# An antibody Fv against ribosomal protein bS6

A tryptophan, the only one in the target sequence, sits on a strand of small ribosomal subunit protein bS6. The site around it mixes hydrophobic and charged side chains on neighbouring strands and an adjoining loop.

Target sequence: MSVSTAPRHYELLLILDPNLDERTVSPSIDTFLNVIRQGGGSVENVDIWGKRRLAFEIRKNPEGIYAVIKVTAASATVDELDRQLNLNESVLRTKITRTPEKIRVRRTRNSKK

The binder is an antibody Fv with a heavy chain (HC) and a light chain (LC).

Starting design: VH: QVQLQESGPGLVKPSETLSLTCTVSGFSVTSYSLHWVRQAPGKGLEWLGVIHPFGSTYYNTPFTSRLTISVDTSKNQFSLKLSSVTAADTAVYYCARNEFGYLDHWGQGTLVTVSS VL: EIVLTQSPDFQSVTPKEKVTITCRASQSVDDFLHWYQQKPDQSPKLLIKHASELVSGIPSRFSGSGSGTDFTLTINSLEAEDAATYYCQQGLFLPLTFGQGTKLEIK

Numbering runs sequentially along each chain and follows no antibody scheme. All structures and binding effects here are computed, so treat them as plausible estimates rather than measurements. Each variant is made from, and compared with, the best design so far, called the incumbent.

## HC His52→Tyr

Q: HC His52, in CDR-H2, rests against target Glu57. Is tyrosine here predicted to weaken the interaction?

A: Yes, the modelled interaction weakens, and the starting design remains the incumbent. No reliable pose emerges, so the cause is uncertain, but the larger ring may not fit beside the target loop.

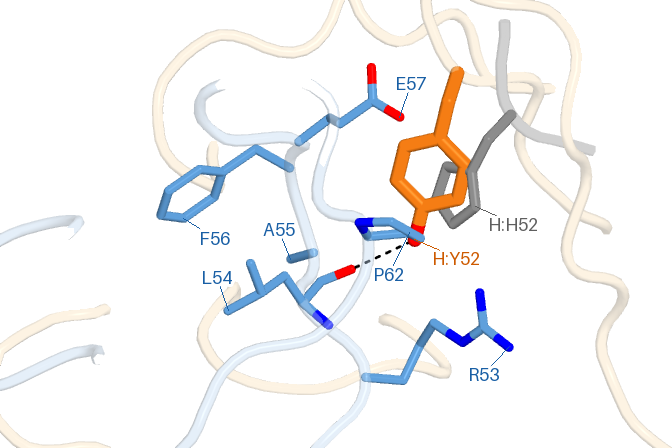
HC His52→Tyr, with the old side chain gray, the new one orange, and target residues Arg53 to Glu57 and Pro62 blue. These views use one predicted model apiece and draw its polar contacts as dashes; a bond that most other predictions lack is treated as absent in the text.

## LC Phe93→Trp

Q: LC Phe93, in CDR-L3, lies against target Trp49, Arg52, Leu54 and Tyr66. What does tryptophan do to predicted binding?

A: It leaves predicted binding about the same, so phenylalanine stays. The new ring keeps target Arg52, Leu54 and Tyr66 but trades Trp49 for Arg53, apparently an even exchange.

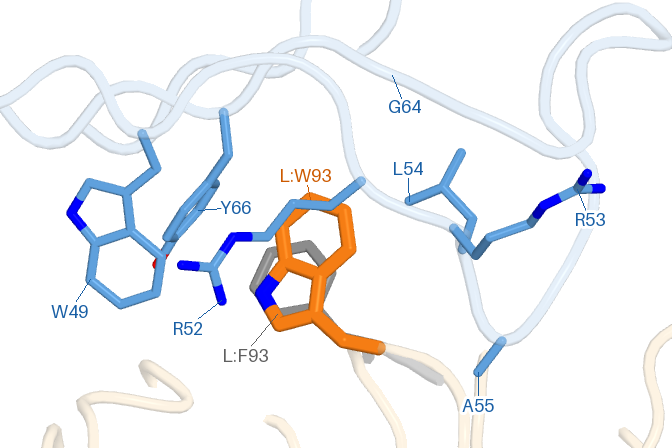
LC Phe93→Trp among target Trp49, Arg52, Arg53, Leu54 and Tyr66.

## HC Phe54→Lys

Q: HC Phe54, in CDR-H2, leans on target Lys60. Is computed binding enhanced by lysine?

A: No, computed binding is essentially unaltered, and the incumbent stands. The lysine still lies against target Lys60, bringing like charges close. Both side chains are flexible, which may soften the repulsion.

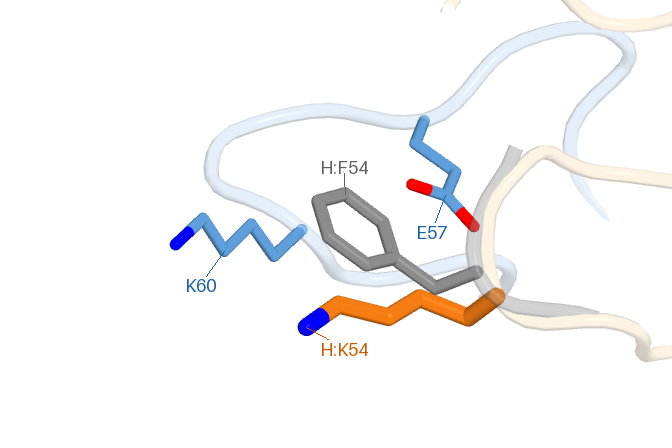
HC Phe54→Lys beside target Glu57 and Lys60.

## HC Ser56→Phe

Q: HC Ser56, in CDR-H2, only grazes target Glu57 and Pro62. Does the phenylalanine variant gain or lose predicted affinity?

A: It loses predicted affinity and is set aside. The complex cannot be placed with confidence. One possibility is that the space next to the target loop is too shallow for a ring.

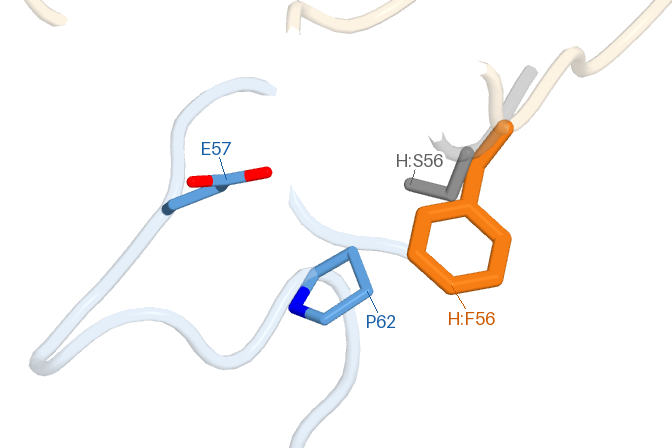
HC Ser56→Phe near target Glu57 and Pro62.

## LC Leu94→Asp

Q: LC Leu94, in CDR-L3, forms a backbone-to-backbone hydrogen bond with target Arg53 and nestles against Arg53, Leu54 and Ala55. Is aspartate expected to weaken the interaction?

A: Yes, the predicted interaction weakens, and leucine is retained. No dependable pose results. Although an acid might seem to suit a nearby arginine, it probably cannot replace leucine's nonpolar fit along this stretch.

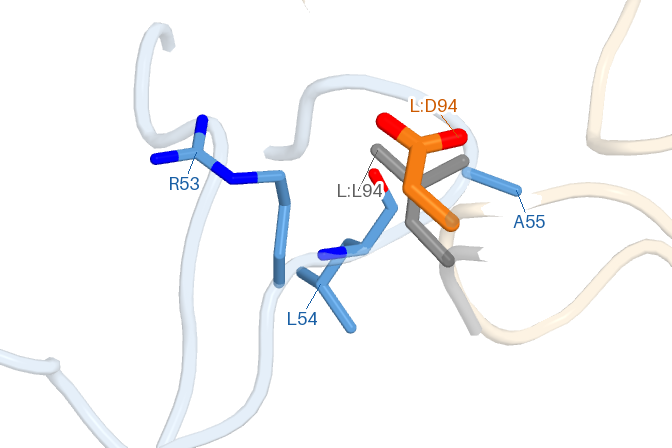
LC Leu94→Asp with target Arg53, Leu54 and Ala55.

## HC Phe54→Ser

Q: The incumbent still has HC Phe54 against target Lys60. What does serine there do to modelled binding?

A: It enhances modelled binding, and this variant becomes the incumbent. HC Ser54 hydrogen-bonds to target Glu57 through both backbone and side chain, while HC Ser56 settles against target Pro62. A small hydroxyl group suits a carboxylate partner, which may explain why serine helps where lysine makes no difference.

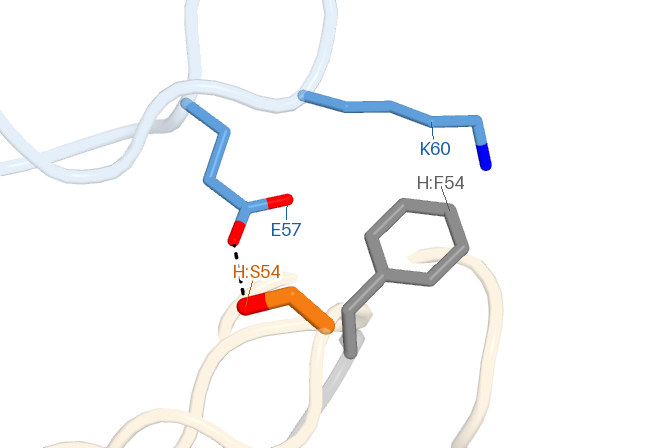
HC Phe54→Ser beside target Glu57 and Lys60.

## LC Leu92→Asn

Q: LC Leu92, in CDR-L3, contacts target Tyr66, and its backbone hydrogen-bonds to that of target Ala55. Is predicted binding enhanced by asparagine?

A: No, predicted binding is diminished, so leucine stays. The variant has no trustworthy pose. Asparagine is similar in size but polar, which suggests that hydrophobic character matters beside the target's tyrosine ring.

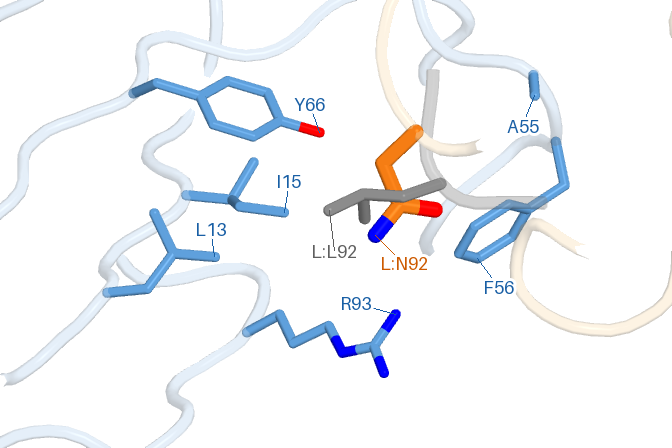
LC Leu92→Asn among target Leu13, Ala55, Phe56 and Tyr66.

## HC Gly101→Ile

Q: HC Gly101, in CDR-H3, makes only glancing contact with target Phe56. Does the isoleucine variant gain or lose computed affinity?

A: It loses a great deal of computed affinity and is dropped. With no credible pose, the reason is conjecture. A branched side chain may crowd the interface, or the CDR may need a backbone shape that glycine adopts most easily.

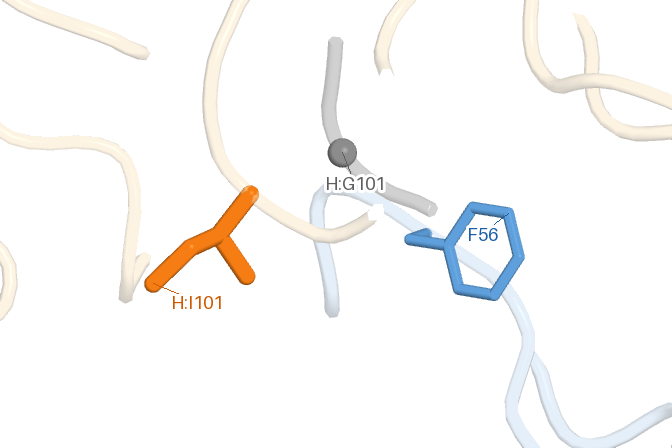
HC Gly101→Ile next to target Phe56.

## LC Leu94→Trp

Q: LC Leu94 lies along target Arg53 to Ala55, pairing its backbone with that of Arg53. Does tryptophan weaken the modelled interaction?

A: Yes, the modelled interaction weakens sharply, and leucine is kept. The binder's placement becomes uncertain, perhaps because the bulky ring disrupts the backbone pairing. Together with the aspartate result, this suggests a need for a nonpolar side chain of moderate size.

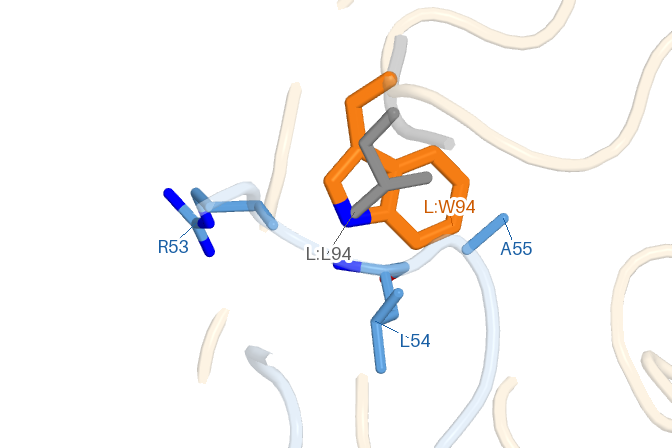
LC Leu94→Trp with target Arg53, Leu54 and Ala55.

## LC Asp31→His

Q: LC Asp31, in CDR-L1, forms a salt bridge with target Lys95. What does histidine do to predicted binding?

A: It impairs predicted binding, so aspartate remains. Histidine still touches target Lys95, but the salt bridge is gone. A mostly neutral ring is probably a poor substitute for a negative charge here.

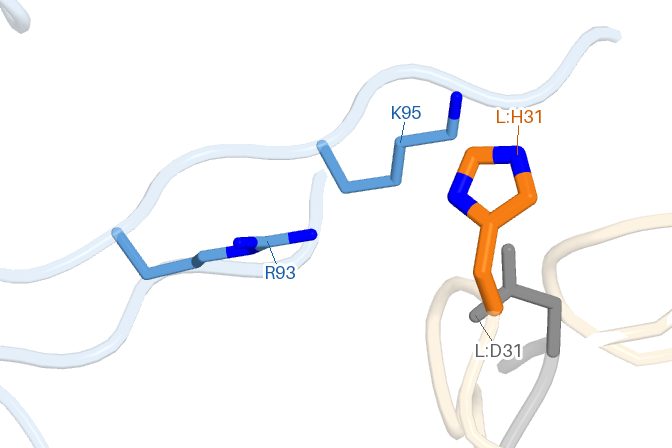
LC Asp31→His near target Arg93 and Lys95.

## HC Tyr58→Thr

Q: HC Tyr58, in CDR-H2, rests on target Arg53. Is modelled binding enhanced by threonine?

A: No, modelled binding is essentially unaltered, and tyrosine stays. Threonine also reaches target Arg53, and HC His52 gains a hydrogen bond to the backbone of target Leu54. Either the ring contributes little or the new bond offsets its loss.

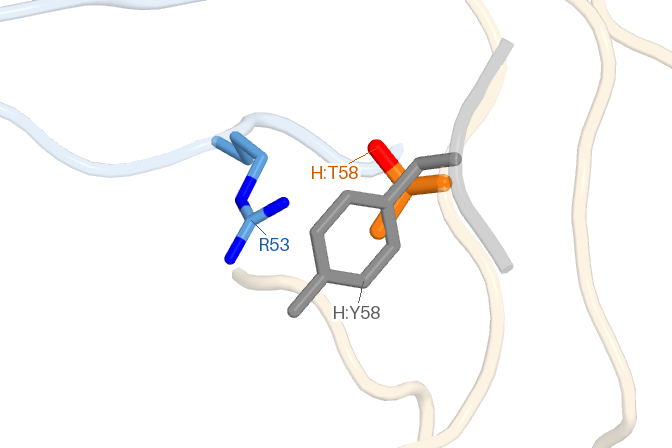
HC Tyr58→Thr beside target Arg53.

## LC Asp30→Phe

Q: In the incumbent, LC Asp30 of CDR-L1 touches target Leu13 and Lys95. Does the phenylalanine variant gain or lose predicted affinity?

A: It gains predicted affinity by a large margin and becomes the incumbent. The ring spreads across target Glu11, Leu12, Leu13, Val68, Lys95 and Thr97. Despite its charged members, this strand surface offers plenty of nonpolar carbon, which likely suits a ring better than a carboxylate.

Contacts also shift elsewhere. HC Ser33 replaces LC Phe32 against target Phe56, and HC His35 takes over from HC Asn98 in hydrogen-bonding to the backbone of target Ala55. HC His52 bonds to the backbone of target Leu54, while LC Gln27 eases off target Trp49.

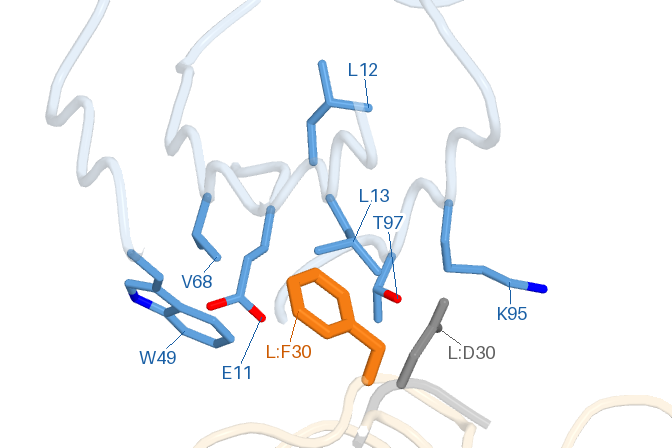
LC Asp30→Phe with target Glu11, Leu12, Leu13, Val68, Lys95 and Thr97.

## HC Thr57→Asn

Q: HC Thr57, in CDR-H2, just brushes target Arg53. Does asparagine weaken the computed interaction?

A: No, the computed interaction is essentially unaffected, and threonine is retained. Asparagine makes no lasting contact with the target, and there is presumably little to lose at so peripheral a position.

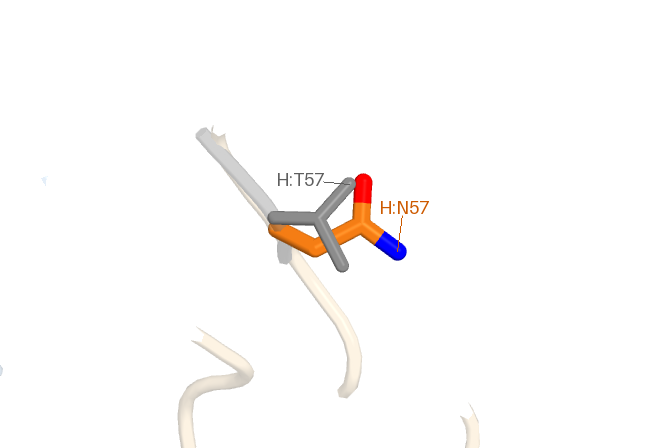
HC Thr57→Asn, with no target residue near enough to be drawn.

## LC Gln27→Glu

Q: LC Gln27, in CDR-L1, now only skims target Trp49. What does glutamate do to predicted binding?

A: It severely impairs predicted binding and is not adopted. Glutamate skims the tryptophan just as lightly, but HC Asn98 loses its packing against target Ala55, as does LC Phe32 against target Arg93. The added charge may shift the binder, though the local contacts do not explain so large a loss.

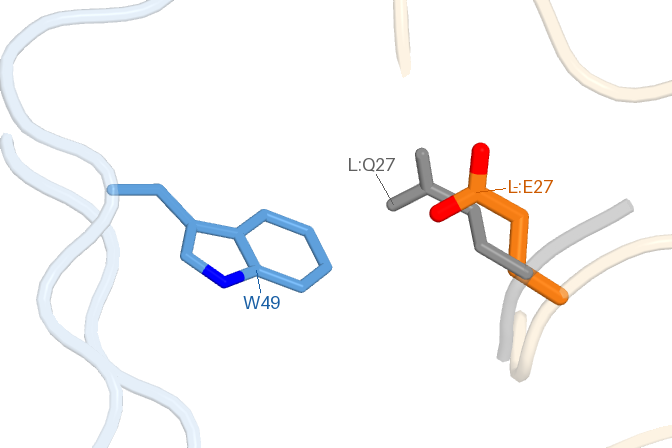
LC Gln27→Glu near target Trp49.

## LC Phe93→Met

Q: LC Phe93 currently sits against target Trp49, Arg52 and Tyr66. Is computed binding enhanced by methionine?

A: Yes, computed binding is enhanced, and the variant becomes the incumbent. Methionine keeps the same partners, while LC Leu92 reaches target Leu13 and HC Asn98 takes back the hydrogen bond to target Ala55 from HC His35. HC Ser33 leaves target Phe56, and HC His52 loses its bond to target Leu54. A slimmer side chain may let CDR-L3 seat more comfortably than either aromatic ring does.

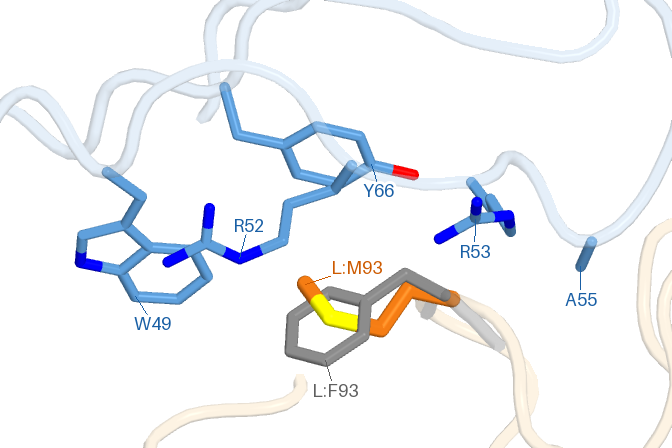
LC Phe93→Met among target Trp49, Arg52 and Tyr66.

## LC Phe30→Ile

Q: LC Phe30 covers target Glu11, Leu12, Leu13, Val68, Lys95 and Thr97. Does the isoleucine variant gain or lose modelled affinity?

A: It suffers a large loss of modelled affinity, so phenylalanine stays. Isoleucine holds target Glu11, Leu13 and Val68 but misses the rest. New contacts from HC Ser33 to target Phe56 and from HC Pro53 to target Glu57 do not compensate. Hydrophobicity alone seems insufficient without the ring's reach.

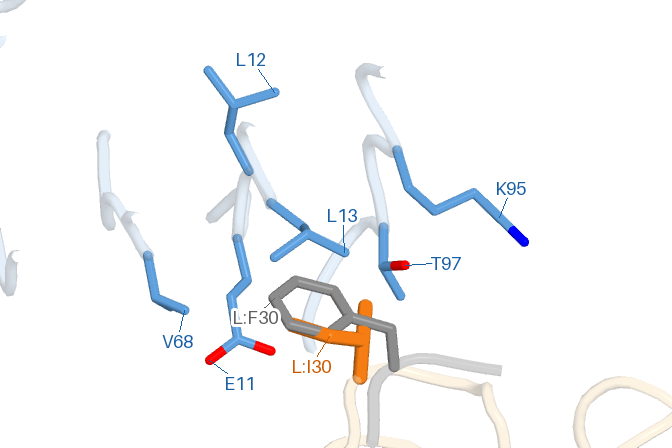
LC Phe30→Ile with target Glu11, Leu12, Leu13, Val68, Lys95 and Thr97.

## LC Met93→Asn

Q: LC Met93 contacts target Trp49, Arg52 and Tyr66. Is asparagine predicted to weaken the interaction?

A: No, the predicted interaction is essentially unaffected, and methionine remains. Asparagine loses target Trp49, keeps Arg52 and Tyr66, and hydrogen-bonds to Arg52, as LC Gln27 now does too. LC Leu92 slips off target Leu13. The polar gains plausibly balance the lost packing.

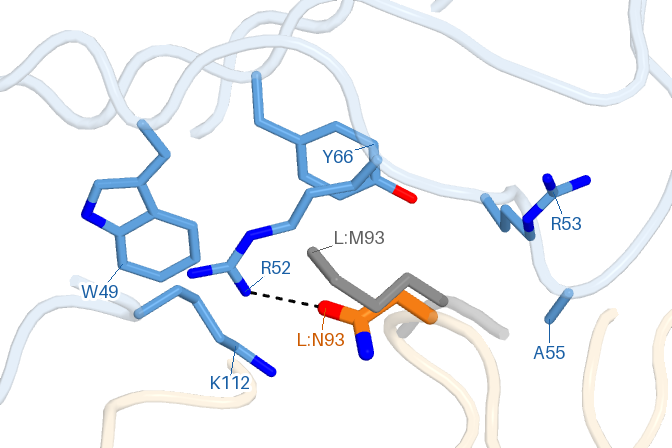
LC Met93→Asn among target Trp49, Arg52 and Tyr66.

## HC Phe54→Ser + LC Asp30→Phe + LC Phe93→Met

The best design overall carries these replacements. Its predicted binding is far better than that of the starting design, and its interface is modelled with confidence.

Final design: VH: QVQLQESGPGLVKPSETLSLTCTVSGFSVTSYSLHWVRQAPGKGLEWLGVIHPSGSTYYNTPFTSRLTISVDTSKNQFSLKLSSVTAADTAVYYCARNEFGYLDHWGQGTLVTVSS VL: EIVLTQSPDFQSVTPKEKVTITCRASQSVFDFLHWYQQKPDQSPKLLIKHASELVSGIPSRFSGSGSGTDFTLTINSLEAEDAATYYCQQGLMLPLTFGQGTKLEIK

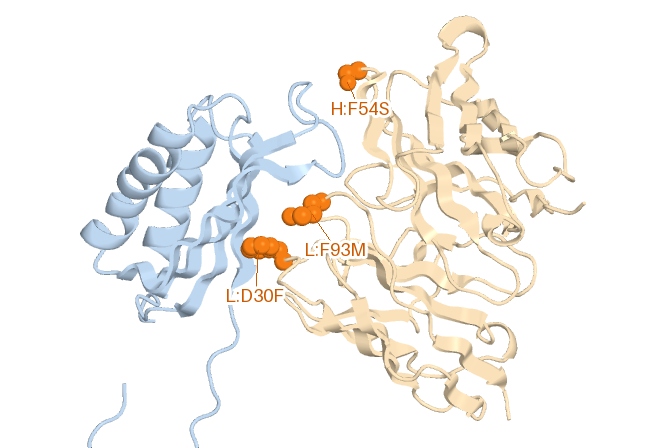
The whole final complex, with the target pale blue, the binder pale orange, and side chains that differ from the start as orange spheres.

## What this target wants from a binder

On the target's strands, the predictions favor a broad ring at LC 30, where phenylalanine covers the patch around target Leu13 and Val68 and far outranks aspartate and isoleucine. Beside it, they favor an acid at LC 31 to pair with target Lys95. LC Ser28 and LC Phe32 add contacts with target Glu11 and Arg93, respectively, though neither is varied here.

In CDR-L3, the predictions favor leucine at both LC 92, against target Leu13, Trp49 and Tyr66, and LC 94, whose backbone pairs with target Arg53. LC 93 is more tolerant and appears to prefer something smaller than an aromatic ring, with methionine and asparagine about equal.

Along the target loop, they favor a small hydrogen-bond donor at HC 54 for target Glu57. HC Asn98 and HC Phe100, also unvaried, meet target Ala55 and Phe56. HC 57 and HC 58 tolerate the replacements tried.

The predictions argue against added bulk at HC 52, HC 56, HC 101 and LC 94, against polar substitutes for the CDR-L3 leucines, and against glutamate at LC 27. Light contact does not mean a position is free to change: HC Gly101 and LC Gln27 hardly touch the target, yet their replacements bring large predicted losses.